The site on this target, a DUF7716 domain-containing protein from Sorangium, posed a problem of mixed chemistry. Acidic side chains lay among aromatic rings, glutamines and a few arginines, spread over helices, strands and loops. A binder had to cover the nonpolar surfaces while finding partners for the charged and polar groups between them.

Target sequence: MGTPLLKEVLQNWQKYEPDDDIYVPSGTIVTLDTPVTILPFDRHRPRRFEDLEYILSFEQVRDAIVGLEAQLRRETSAEERLAAVLHYARYDAFIDPQHVSVGRLRE

The starting design was a helical minibinder of 79 residues: MIEELEELIREWRDDPEIMEFIFRKLPNLLAGIRIMIERGFSPEFVAEIFEIHFGAVIRDIKLRIRREGGWRREKRLRR

Here is the predicted structure of the unmutated complex.
């Protein structure tokens, strides 16, 4: 309900609705300490409003984490989850070569 | 899975920006899969990862259609 930190959201990602949108303060560098605003999907809500900016839907966040953990065959930290989410947001791709290299070393 | 892709294509045929998005998403997925093959992961594991991420791509495309239609209308009004 309030404005949780991104760390809390990534640690508890399974408890959030897939259709929800995630907004952050405009112009901020996104970190685990970034306060996030989670709002229901609304096709008419703009990408930026009231000093907030949309970054991803929660469905995309869930997909990034599920894919990461499938590749690594283990649970992941909030730091690893943030990296996966940002990689997807930046490169529009779920498979991060750095994670493939890490998984290979453990095998 | 193929049937889901065919339905998406039929629904988005009139939106060239969405079709351009599809052509980016699928090559990105295949590039990642190619890296896994090059790194020597088993075919069974590669297939599992492909299936998981292909589903994610389909969901992402559906989401963008729902959202970008609204943002495109807003963009057009600003012009």
């Amino acid at each position: 309900m309030g404005t949780p930190l991104l760390k809390e959201v990534l640690q508890n990602w399974q408890k959030y609705e897939p259709d929800d949108d995630i907004y952050v303060p405009s112009g901020t560098i996104v970190t685990l300490d970034t306060p996030v605003t989670i709002l229901p999907f609304d096709r008419h809500r703009p990408r930026r409003f009231e000093d907030l900016e949309y970054i991803l839907s929660f469905e995309q966040v869930r997909d990034a984490i599920v894919g990461l953990e499938a590749q690594l065959r283990r649970e992941t930290s909030a730091e690893e989850r943030l990296a996966a989410v940002l990689h997807y947001a930046r490169y529009d791709a779920f498979i991060d070569p750095q994670h493939v290299s890490v998984g290979r070393l453990r095998e | 899975m193929i049937e889901e892709l065919e339905e998406l294509i039929r629904e988005w045929r009139d939106d060239p920006e969405i079709m351009e998005f599809i052509f980016r998403k699928l090559p990105n997925l295949l590039a990642g899969i190619r890296i896994m093959i090059e790194r020597g992961f088993s075919p069974e594991f590669v297939a599992e990862i492909f299936e998981i991420h292909f589903g994610a791509v389909i969901r992402d495309i559906k989401l963008r259609i729902r959202r970008e239609g609204g943002w495109r209308r807003e963009k057009r009004l600003r012009r």

All structures and binding outcomes described here were computed, and none was measured in an experiment.

In the starting model, the binder's second helix met target Tyr88 and the stretch from Tyr91 to Val100. Its third helix ran along the target helix bearing Gln60, Asp63, Ala70 and Gln71, and ended in arginines that paired with target Asp19 and Asp21. Each variant carried one edit to the binder and was compared with the running best, initially the starting design.

The R67K variant was predicted to bind far worse. Binder Arg67, in the third helix, had formed a salt bridge with target Asp21 and lain against target Phe41 and Tyr54. Lysine keeps the charge but lacks the flat guanidinium group, which suits both carboxylates and aromatic rings. However, the variant could not be placed reliably on the target, so the loss could not be traced to any particular contact. The edit was not kept.

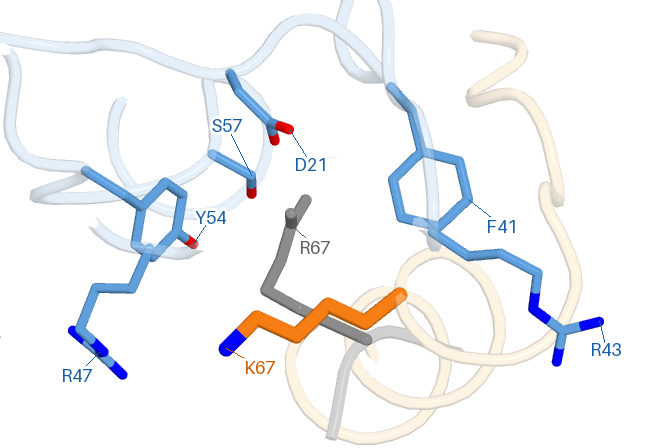
R67K laid onto the earlier design's pose near target Asp21, Phe41 and Tyr54, with the old side chain in gray, the new one in orange and target residues in blue. Dashes in these pictures mark polar contacts in a single prediction; the text goes by what most predictions agree on, which may be fewer bonds.

With D60E, predicted affinity was far lower. Binder Asp60, also in the third helix, had hydrogen-bonded to target Gln60 and Tyr88 while sitting near the like charge of target Asp92. The variant had no dependable binding geometry. An extra methylene may have carried the carboxylate past its partners or closer to Asp92, and the aspartate was retained.

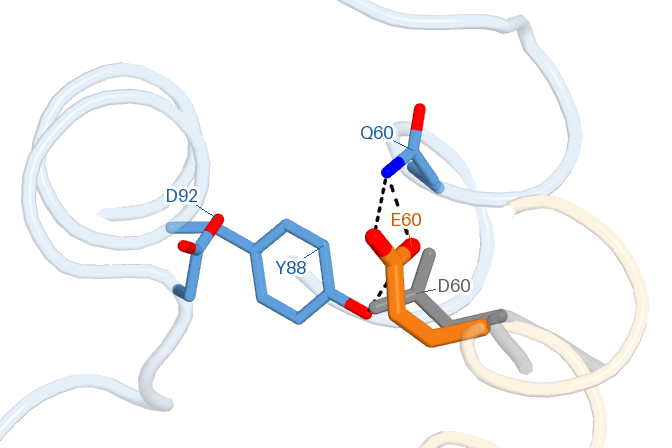
D60E with target Gln60, Tyr88 and Asp92.

N28L was also predicted to bind far worse. From the second helix, binder Asn28 had hydrogen-bonded to the backbone of target Tyr91 and Asp92 and rested against Ala93. Leucine is similar in size but cannot make such bonds, which may explain the loss, although the modelled complex was too uncertain to show new contacts. The starting design remained the running best.

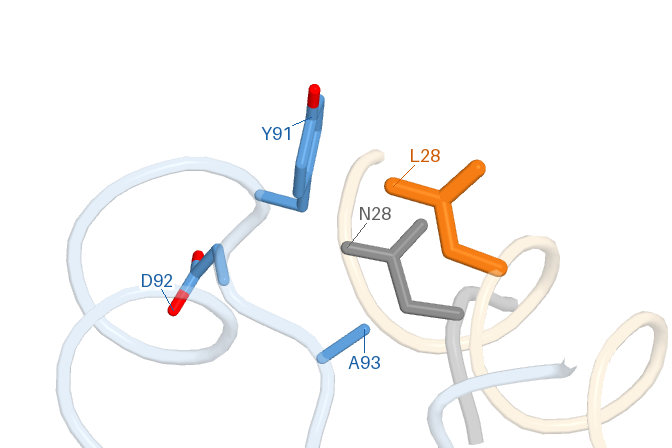
N28L laid onto the earlier design's pose beside target Tyr91, Asp92 and Ala93.

The H53Q variant was predicted to bind better and became the running best. Binder His53, in the third helix, had contacted target Gly67, Phe94 and Ile95, whereas glutamine kept only Phe94. The binder shifted, and its Arg39 left target Val100 to form a salt bridge with Asp96 and to hydrogen-bond and pack with Gln98. Binder Lys25 lost its salt bridge to target Asp92, and binder Ile33 lost contact with target Ile95. Replacing the rigid ring with a flexible amide plausibly allowed a better overall seating, with the benefit arising away from the edit.

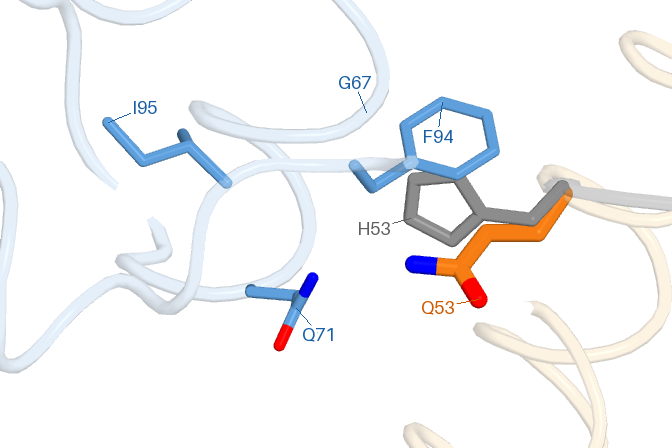
H53Q with target Gly67, Gln71, Phe94 and Ile95.

I35L left predicted affinity essentially unchanged. In the shifted pose, binder Ile35 of the second helix had no consistent contact with the target, and leucine only grazed target Asp96. Exchanging nonpolar isomers at the margin of the interface apparently mattered little, and the edit was not carried forward.

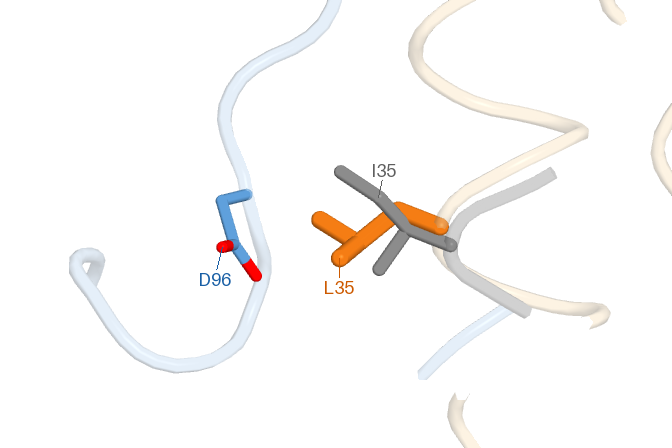
I35L beside target Asp96.

R67K, now made in the design containing Gln53, was predicted to bind about as well as the running best. Lysine reproduced the arginine's salt bridge with target Asp21 and its packing against Phe41 and Tyr54. Either cation could therefore serve in this background, and the earlier loss may have reflected a less secure starting complex more than a strict need for arginine. With nothing gained, Arg67 stayed.

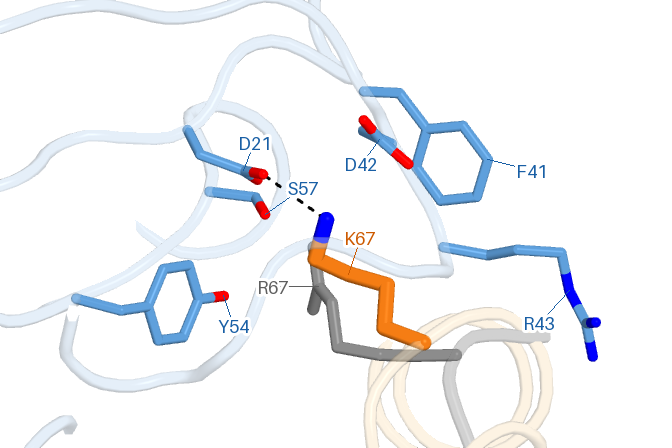
R67K with target Asp21, Phe41, Tyr54 and Ser57.

Predicted affinity was lower for N28R. In the running best, binder Asn28 packed against target Ala93. Arginine gave up that contact, though it made a hydrogen bond to the backbone of target Tyr91, and it formed no salt bridge with nearby Asp92. Together with the leucine result, this suggested that the position suited a side chain that was both compact and polar. Asparagine was kept.

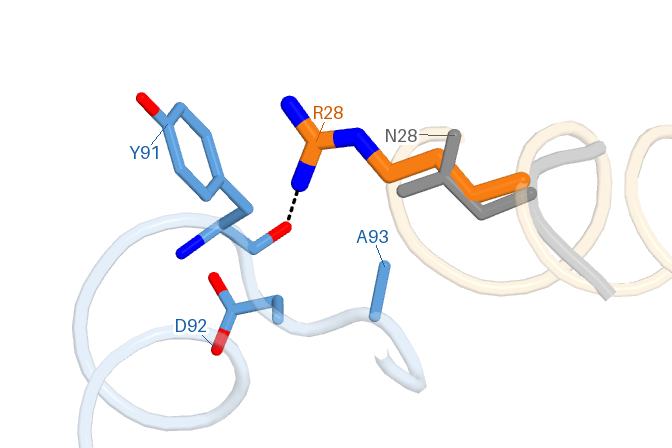
N28R with target Tyr91, Asp92 and Ala93.

The F41E variant was predicted to bind better. Binder position 41 lay in the loop between the second and third helices, and after the earlier shift neither phenylalanine nor glutamate made lasting contact with the target. Elsewhere, binder Asp60 regained its hydrogen bond to target Gln60. Glutamate may suit an exposed loop better than an aromatic ring does, but local contacts did not explain the gain. H53Q/F41E became the running best.

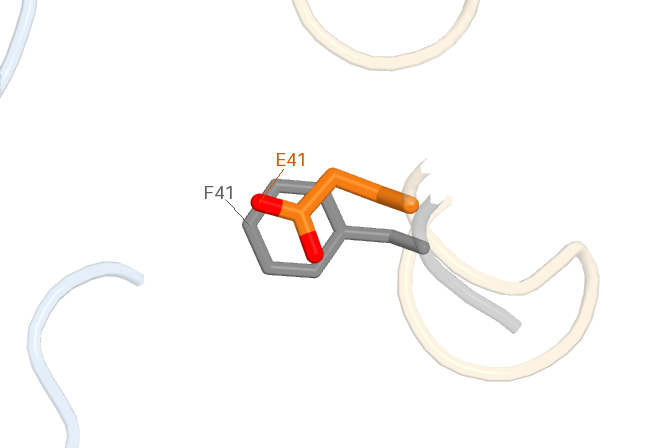
F41E, with no target residue close enough to be drawn.

I52L was predicted to bind worse and was discarded. Binder Ile52, in the third helix, had lightly touched target Gly67 and Ala70, and leucine reached only Ala70. Binder Leu63 gained contact with target Phe41, but binder Arg73 came close to the like charge of target Arg43. The different branching may have altered how the helix sat, although such faint local contacts supported no firm explanation.

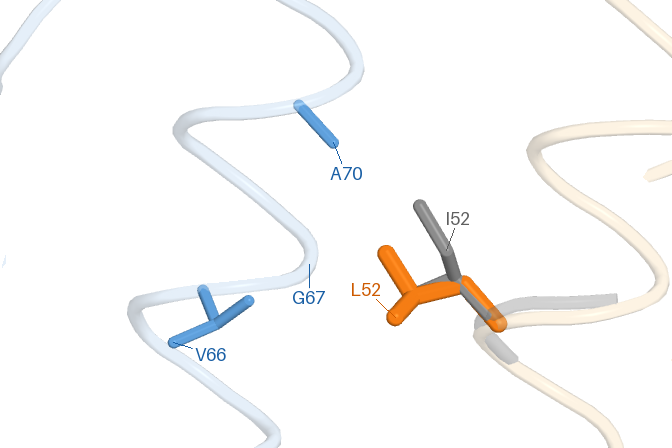
I52L with target Val66, Gly67 and Ala70.

For I49V, predicted affinity was far lower. Binder Ile49, in the third helix, had packed against target Ala70 and Gln71, and valine still did so, but the pose moved. New contacts arose between binder Met36 and target Gln71 and between binder Phe45 and target Ala70, while binder Gln53 hydrogen-bonded to the backbone of target Gly67. These did not compensate. The extra carbon of isoleucine may have held the helices at a favorable spacing, and Ile49 was retained.

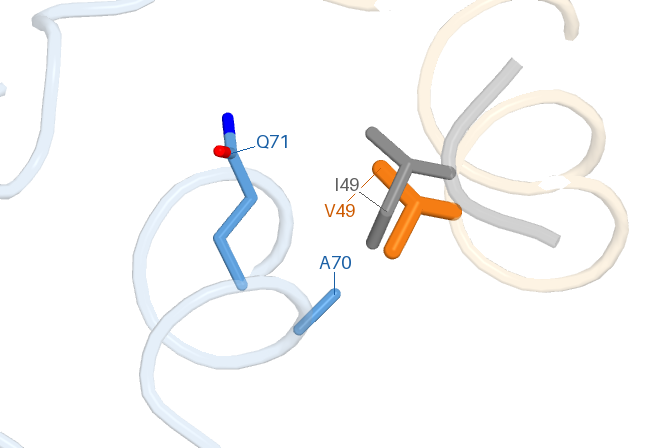
I49V against target Ala70 and Gln71.

The F45Y variant was likewise predicted to bind far worse. Binder Phe45, early in the third helix, had lain against target Gln71 and Arg73. Tyrosine kept the Arg73 contact and hydrogen-bonded to the backbone of Ala70 and Gln71, but no longer packed on Gln71, and binder Asp60 lost its bond to target Gln60. Accommodating the hydroxyl probably cost more in fit and desolvation than its bonds returned. The running best kept phenylalanine.

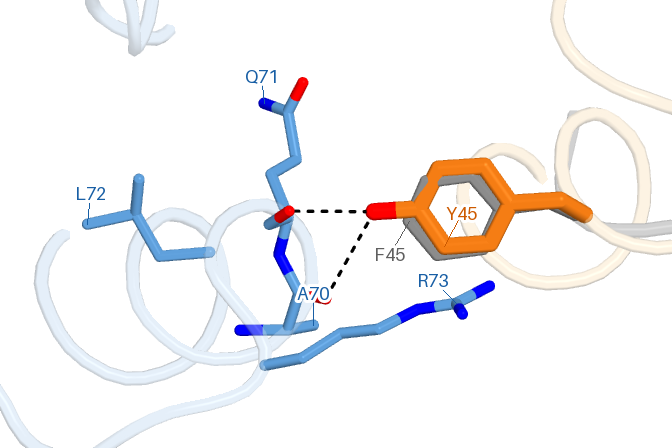
F45Y with target Ala70, Gln71, Leu72 and Arg73.

G69P made no appreciable difference to predicted affinity. Binder Gly69, in the loop after the third helix, had no regular target partner. Proline brushed target Arg43, and binder Trp71 gained packing against target Arg47. The loop seemed to tolerate the stiffer residue without benefiting from these peripheral contacts, so the edit was not adopted.

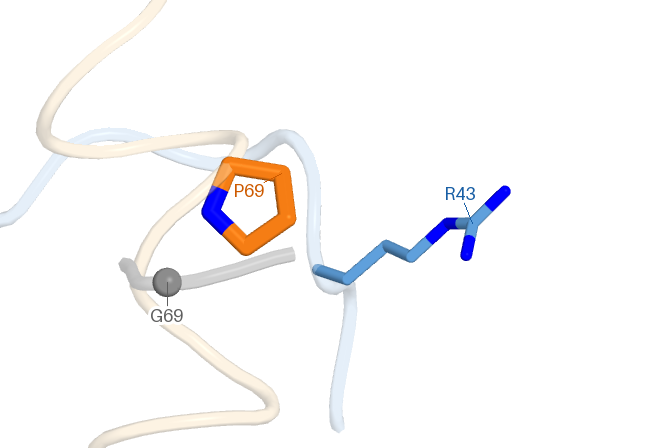
G69P near target Arg43, with the old binder laid onto the new pose.

With R39Y, the binder was predicted to bind far worse. Tyrosine at this second-helix position preserved the arginine's hydrogen bond and packing with target Gln98 but lost the salt bridge to target Asp96. A new hydrogen bond from binder Lys25 to the backbone of target Asp92 did not offset this. The charge pair was thus the likely source of the arginine's value, and Arg39 stayed.

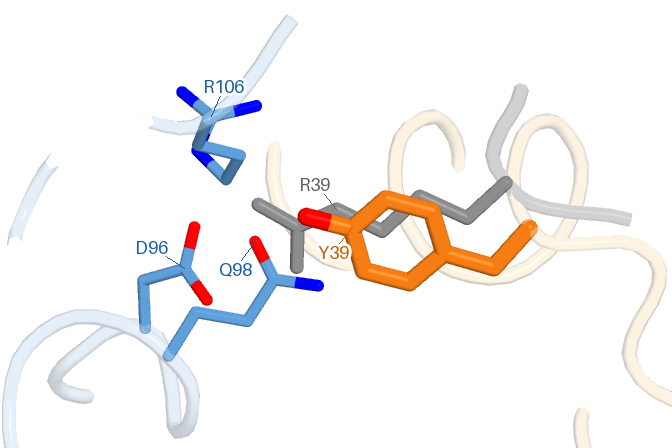
R39Y with target Asp96, Gln98 and Arg106.

Predicted affinity was far lower with D60L, which was not kept. Binder Asp60 had hydrogen-bonded to target Gln60 and Tyr88 and packed against the latter, whereas leucine merely rested on Gln60. Binder Arg24 also lost its salt bridge to target Asp92, binder Lys25 lost its bond to target Tyr88, and binder Arg59 came near target Arg62, a like charge. Taken with the glutamate result, this suggested that the surrounding polar network depended on both the reach and the hydrogen bonding of aspartate.

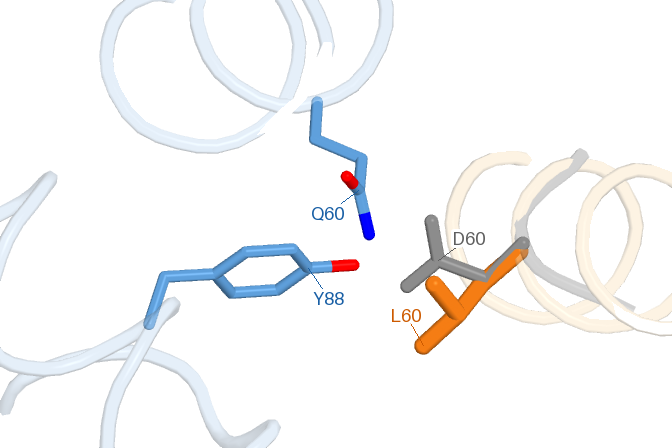
D60L with target Gln60 and Tyr88.

The P27S variant was predicted to bind better and became the running best. Neither proline nor serine at this second-helix position had a stable target contact. Nearby, binder Lys25 exchanged its hydrogen bond to target Tyr88 for one to the backbone of target Asp92. Proline lacks a backbone amide hydrogen and strains a helix, so its removal may have let this segment settle more favorably against the target.

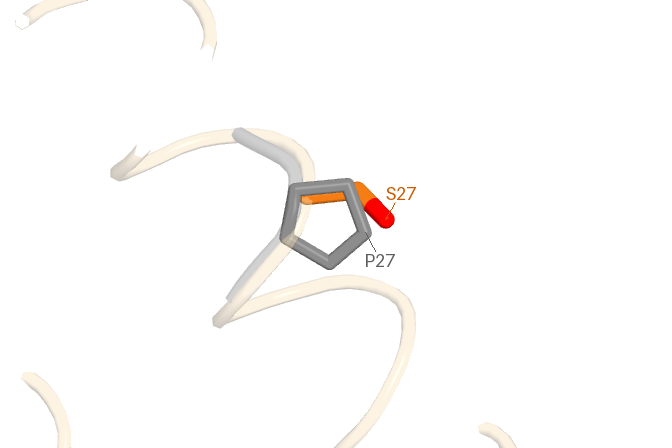
P27S, with no target residue near enough to be shown.

I35L, made in the H53Q/F41E/P27S background, again left predicted affinity about the same. Binder Ile35 still had no persistent partner, and leucine made only glancing contact with target Asp96. The position appeared indifferent to this exchange in both backgrounds, and isoleucine was retained.

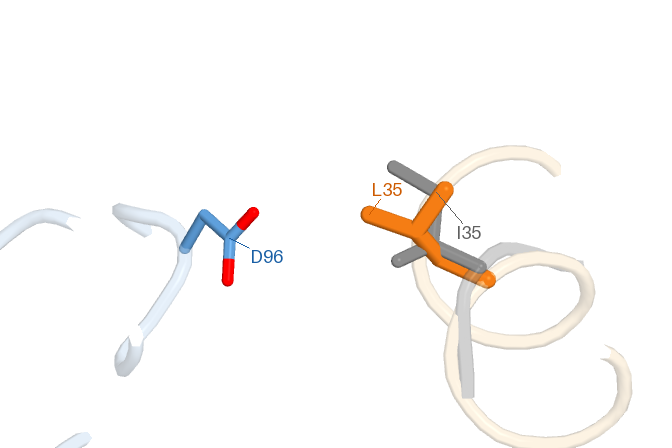
I35L next to target Asp96.

The best design overall carried P27S/F41E/H53Q. It was predicted to bind far better than the starting design, and its interface was modelled with confidence.

Final sequence: MIEELEELIREWRDDPEIMEFIFRKLSNLLAGIRIMIERGESPEFVAEIFEIQFGAVIRDIKLRIRREGGWRREKRLRR

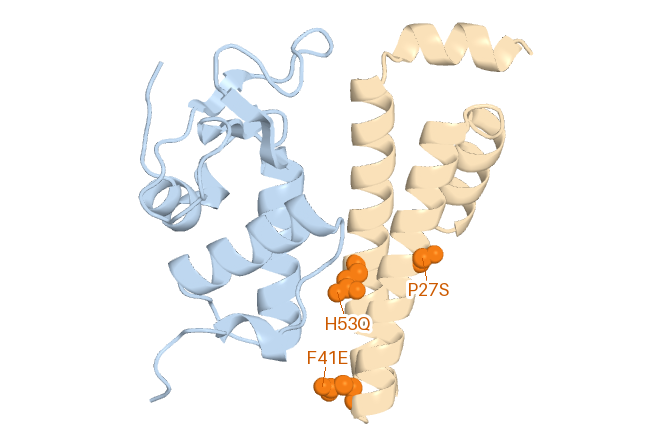
The whole final complex, with the target in pale blue, the binder in pale orange and the side chains that differ from the start as orange spheres.

For this target, the predictions favored closely sized polar groups alongside a well-fitted nonpolar patch. On the polar side, they favored binder Asp60 against target Gln60 and Tyr88, binder Asn28 against the backbone of target Tyr91 and Asp92, and binder Arg39 paired with target Asp96. The nonpolar patch was best served by binder Phe45 and Ile49 over target Ala70, Gln71 and Arg73, with isoleucine preferred at neighboring position 52. Glutamine was favored over histidine at binder position 53, beside target Phe94. At binder position 67, facing target Asp21, arginine held in both backgrounds and lysine in only one. Salt bridges from binder Arg24, Glu48, Arg59 and Arg66 to target Asp92, Arg73, Asp63 and Asp19, respectively, completed the modelled interface, but those binder positions were not varied.

Outside the contact surface, the predictions favored serine over proline at binder position 27 and glutamate over phenylalanine at position 41. They argued against longer or nonpolar replacements at positions 28 and 60, losing the charge at 39, shortening Ile49 and adding a hydroxyl to Phe45, even where the replacement brought new contacts.